A tryptophan sits at the start of a helix on our target, with a glutamine just before it and a phenylalanine one turn along. The target is a 2Fe-2S ferredoxin from Hyphomicrobiales, and this patch faces a helical minibinder of 65 residues.

Here is the target: MIRIRGHHLLCALTFAGRGYSRQFERDFQAIAKRMRANEMMQIIDRPDEICQSVKDCDGSHCFEPRIDQRDALALADISELLGRELKVGDTLAPADIFTDDTRKAFRDNHIRRGCFDCQWRGFCDQIAADEFANTLLRAESV

And here is the starting binder: LTEETLDALFDAYDATNQRFEATHRRMRASGRYSDGELAAFDAGFRRTKEALGKLIYVAFKDVLQ

However plausible they look, the structures and binding effects are all computed, not measured. Every edit is to the binder, and each variant is compared with the best design so far, the parent.

We begin with Asp14Asn, in helix 1, where the aspartate rests against the target's Tyr20 and hydrogen-bonds to its Gln119. The edit is predicted to stabilize the complex, so we keep it. Asparagine retains those contacts and adds hydrogen bonds to the target backbone at Gly19 and Tyr20, probably because an amide can donate where a carboxylate only accepts.

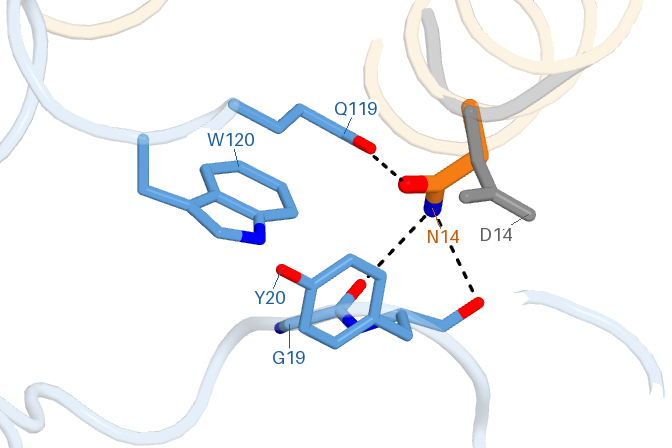
Asp14Asn, with the old side chain gray, the new one orange, and target residues Gly19, Tyr20, Gln119 and Trp120 blue. Here and below, any dashes link polar atoms that lie close in one sampled model; only those that persist from model to model count as bonds in the text.

Next door is Tyr13Gly. The tyrosine lies against the target's Gln119 and Trp120 and hydrogen-bonds to that glutamine's backbone. This variant underperforms in silico. Glycine only grazes Gln119, so lost packing is a likely cause, perhaps along with a less stable helix.

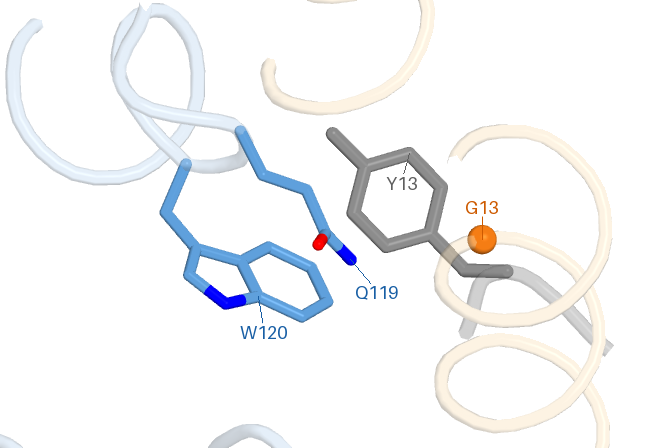
Tyr13Gly beside the target's Gln119 and Trp120.

Now we pair Phe20Val with Tyr57Met. Phe20, in helix 1, has no lasting target contact, while Tyr57, in helix 2, lies across the target's Phe123, Gln126, Ile127 and Asp130, hydrogen-bonding to the last. The result is a far poorer predicted binder. It cannot be placed reliably on the target, so we have no contacts to interpret, and this variant alone cannot separate the edits.

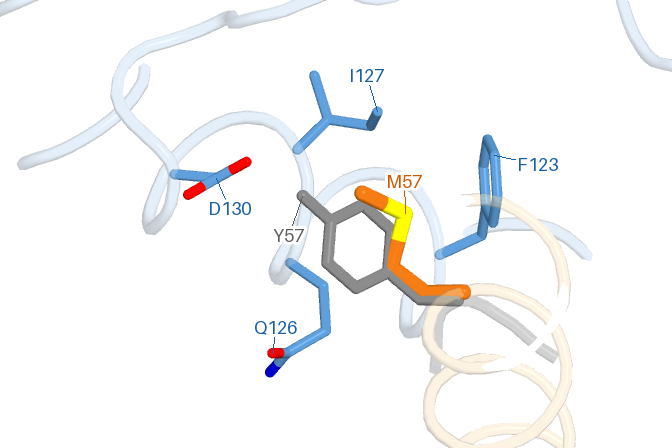
Tyr57Met with the target's Phe123, Gln126, Ile127 and Asp130.

Leu6Glu and Tyr13Gln come together in helix 1, replacing a leucine that touches the target's Arg18 and the ring beside its Trp120. The pair is predicted to destabilize the complex greatly. The new glutamate forms a salt bridge with Arg18, but the binder's Glu3 loses its own. The glutamine keeps the backbone hydrogen bond and the Trp120 contact, yet stops packing against target Gln119. Polar contacts may be poor substitutes for hydrophobic surface here.

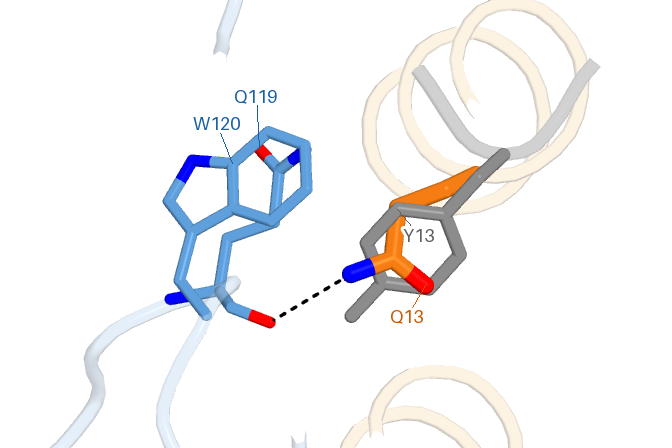
Tyr13Gln next to the target's Gln119 and Trp120.

Farther along helix 1, His24Tyr changes a residue with no persistent partner on the target. It is predicted to be harmless, without gain, and the parent stays. Tyrosine finds no partner either, and a salt bridge appearing between binder Asp42 and target Arg66 brings no evident benefit.

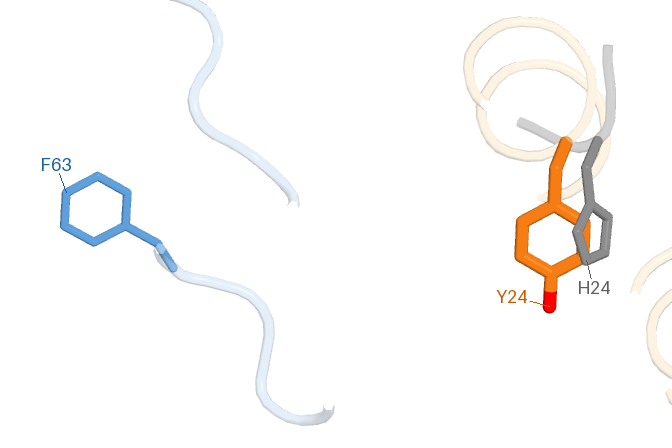
His24Tyr, drawn with the target's Phe63.

Tyr57Gln takes us back to the ring that spans the target helix from Phe123 to Asp130. In silico, it underperforms badly. Glutamine hydrogen-bonds to the backbone of target Gly122 and still touches Phe123 and Gln126, but no longer reaches Ile127 or Asp130. The binder's Lys54 and Ile56 lose their packing too, suggesting that the ring supports its neighbors' contacts.

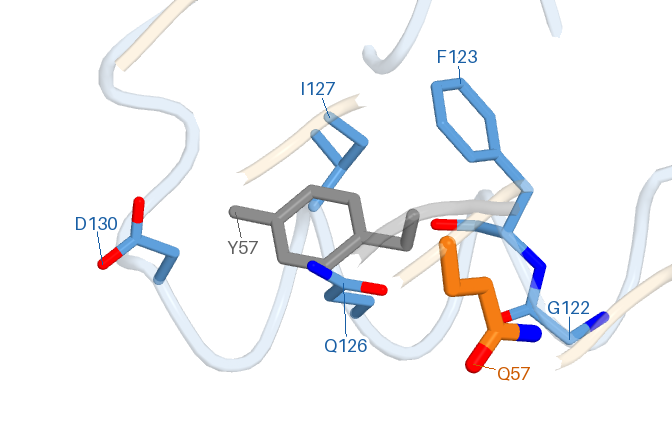
Tyr57Gln among the target's Gly122, Phe123, Gln126, Ile127 and Asp130.

Consider Asn14Trp with Lys49Leu. The asparagine bonds to the target's Gly19, Tyr20 and Gln119; the lysine, in helix 2, makes a salt bridge with target Asp117 and leans on Gln119. Together the edits are predicted to be harmful. Tryptophan spreads over the target's Tyr20, Cys57, Gly59, Gln119 and Trp120, while leucine hardly reaches Gln119. The added surface apparently fails to repay the lost hydrogen bonds and salt bridge.

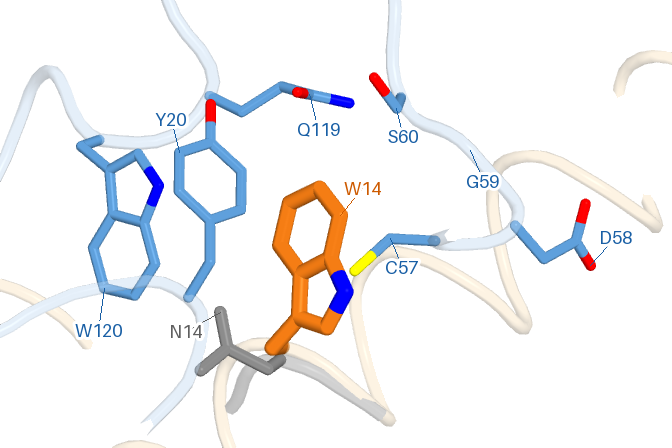
Asn14Trp with target residues including Tyr20, Cys57, Gly59, Gln119 and Trp120.

Lys49Glu reverses the charge on that same partner of target Asp117. Predicted binding is about unchanged, and we keep the parent. Glutamate still lies against target Gln119, and the binder's Arg46 takes over the salt bridge, which may cushion the loss.

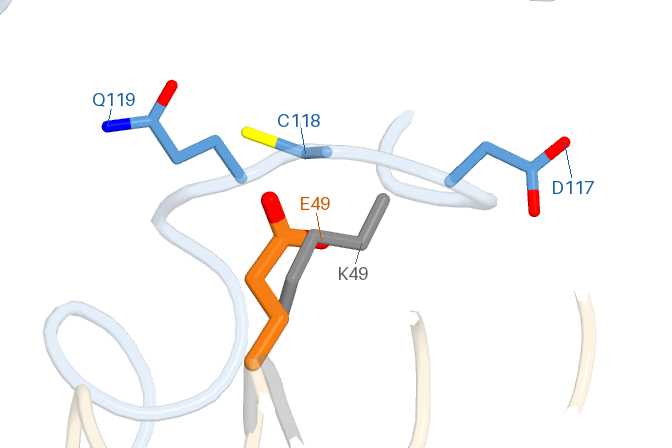
Lys49Glu near the target's Asp117, Cys118 and Gln119.

What about Asn17Leu, where helix 1 meets the target's Gln119? This variant comes out level with the parent in silico and is set aside. Leucine touches the same glutamine, so the contact seems not to require an amide.

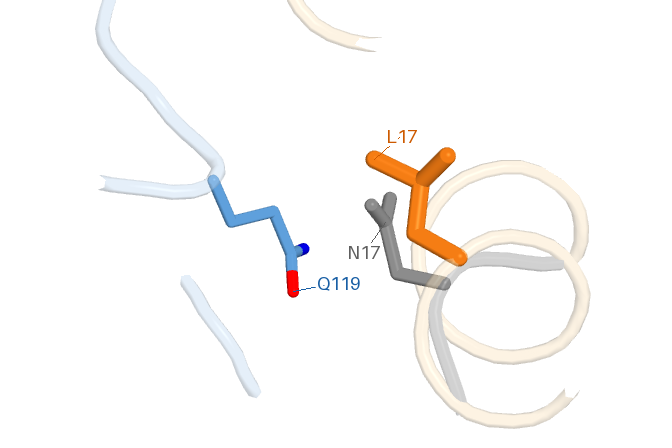
Asn17Leu beside the target's Gln119.

Phe20Val now appears alone, shrinking a side chain that has no regular contact with the target. The edit is predicted to be harmless, though it is not carried forward. Valine also stays clear of the target, which points to Tyr57Met as the likely source of damage in the earlier pair.

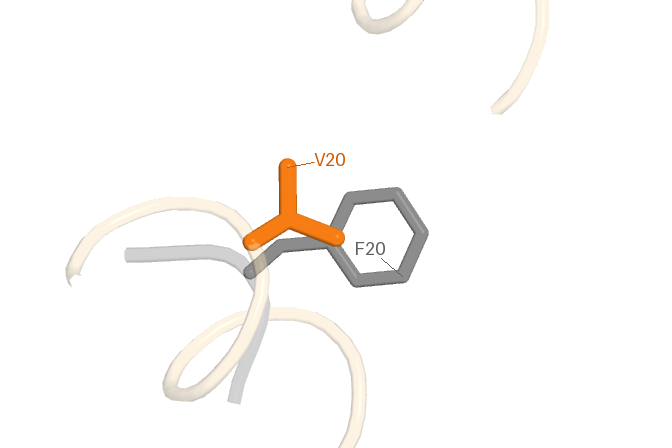
Phe20Val, with no target residue near enough to draw.

Arg25Tyr replaces a helix 1 arginine that just brushes the target's Ser60. We get neither a better nor a poorer predicted binder, and the parent stands. Tyrosine makes no lasting contact, so that light touch probably matters little.

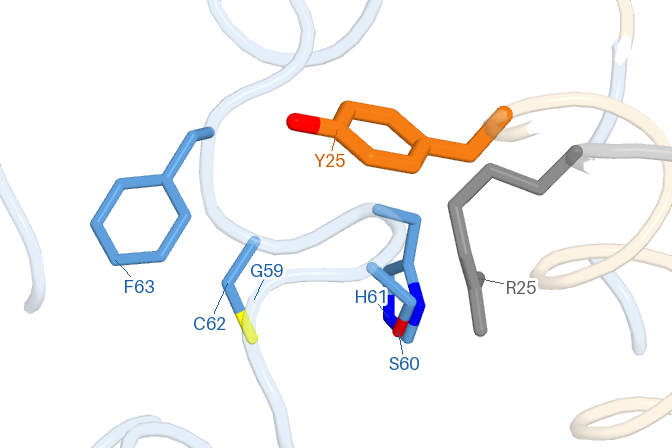
Arg25Tyr alongside the target stretch from Gly59 to Phe63.

Phe20Leu, away from the interface, comes with Phe60Arg in helix 2, whose ring nestles against the target's Ala16, Arg18, Phe123 and Asn134. The combination is predicted to be harmless but no improvement, and is dropped. Leucine remains out of contact. Arginine keeps touching Phe123 and hydrogen-bonds to the backbone at Ala16 and Asn134, plausibly making up for lost packing.

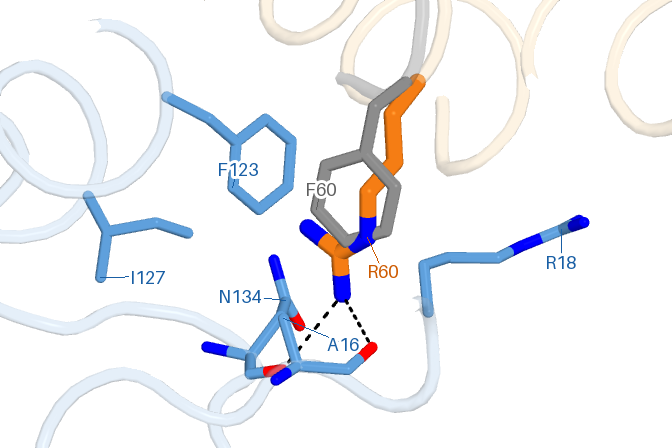
Phe60Arg amid the target's Ala16, Arg18, Phe123, Ile127 and Asn134.

Tyr13Phe removes the hydroxyl from the ring that contacts the target's Trp120 and bonds to its Gln119 backbone. This variant outperforms the parent in silico and takes its place. The hydrogen bond goes, but packing against both residues remains. The ring appears to be what counts, and the hydroxyl may cost more to strip of water than its bond returns.

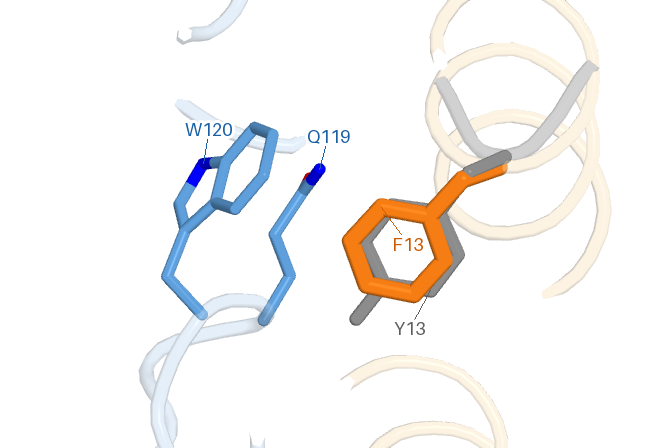
Tyr13Phe against the target's Gln119 and Trp120.

Phe60Asp replaces a ring that, in this parent, touches the target's Ala16, Arg18 and Phe123. The edit is predicted to be very harmful. Aspartate gains a salt bridge with Arg18 but gives up the packing. Unlike arginine, it is presumably too short and polar to cover Phe123.

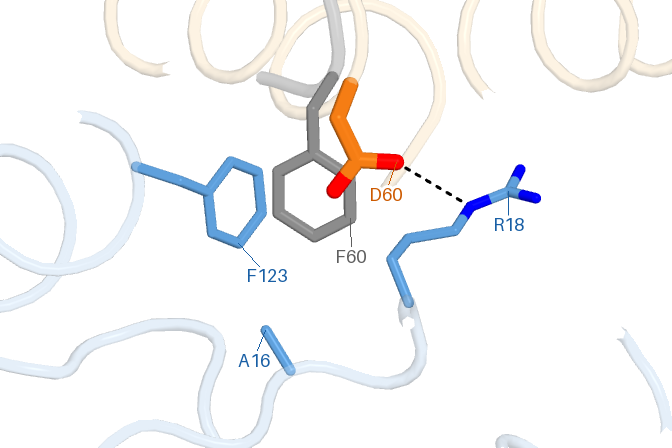
Phe60Asp with the target's Ala16, Arg18 and Phe123.

Phe13Tyr puts the hydroxyl back beside the target's Gln119 and Trp120, while Gln65Gly changes the binder's terminal residue, which has no settled contact. This is a poorer predicted binder. Tyrosine regains its backbone hydrogen bond, and glycine skims target Asn134, which the binder's Leu64 stops touching. That fits a preference for phenylalanine at position 13, although the glycine may contribute.

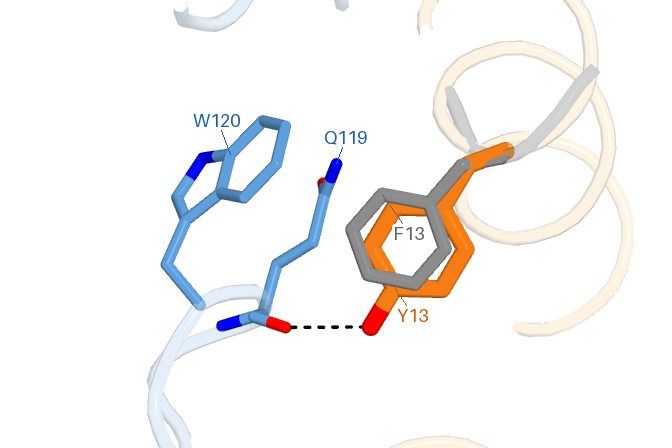
Phe13Tyr beside the target's Gln119 and Trp120.

In helix 2, Lys49Met and Ile56Leu alter residues that now rest on the target's Gln119 and Phe123, respectively. The pair is predicted to be helpful, and both edits stay. Methionine scarcely meets Gln119, leucine keeps the Phe123 contact, and the binder's Arg46 engages target Asp117 through a salt bridge, packing and a backbone hydrogen bond. Meanwhile, the binder's Glu3 and Leu6 let go of target Arg18, and its Glu50 leaves target Arg121. Arg46 made the same contacts with Lys49Glu without a net gain, so the contacts do not fully explain this result, and neither edit can take sole credit.

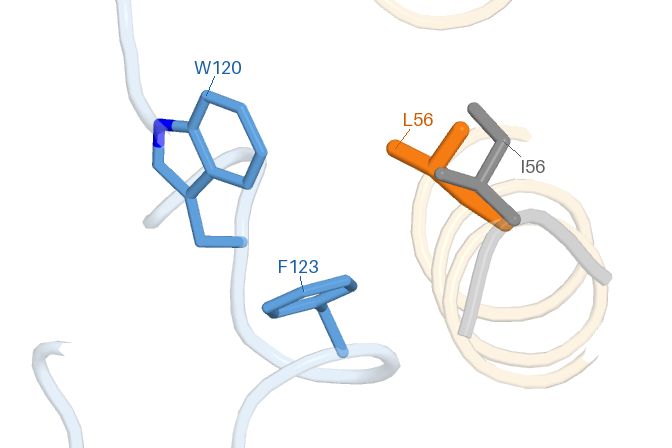
Ile56Leu near the target's Trp120 and Phe123.

That variant is the best of the series, and a far better predicted binder than the start, with a confidently modelled interface. It carries Tyr13Phe, Asp14Asn, Lys49Met and Ile56Leu.

Here is its sequence: LTEETLDALFDAFNATNQRFEATHRRMRASGRYSDGELAAFDAGFRRTMEALGKLLYVAFKDVLQ

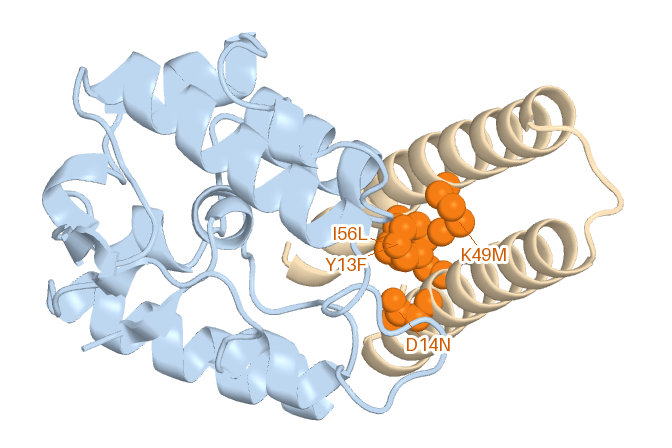
The whole final complex, with the target pale blue, the binder pale orange, and side chains that differ from the start as orange spheres.

So what does this target want? On the binder's helix 1, the predictions favor phenylalanine at 13, against the target's Gln119 and Trp120, and a small amide at 14 to bond with the target backbone at Gly19 and Tyr20. On helix 2, they favor covering target Phe123 with tyrosine at 57 and a large side chain at 60, either phenylalanine or apparently arginine, along with leucine at 56 paired with methionine at 49. The binder's Phe10 also packs into the site, and its Asp7 and Lys61 form salt bridges, though no variant tests them. Binder positions 17, 20, 24 and 25 tolerate the edits tried. What the predictions discourage is replacing the interface rings with small or short polar side chains, even when the replacement offers a hydrogen bond or a salt bridge.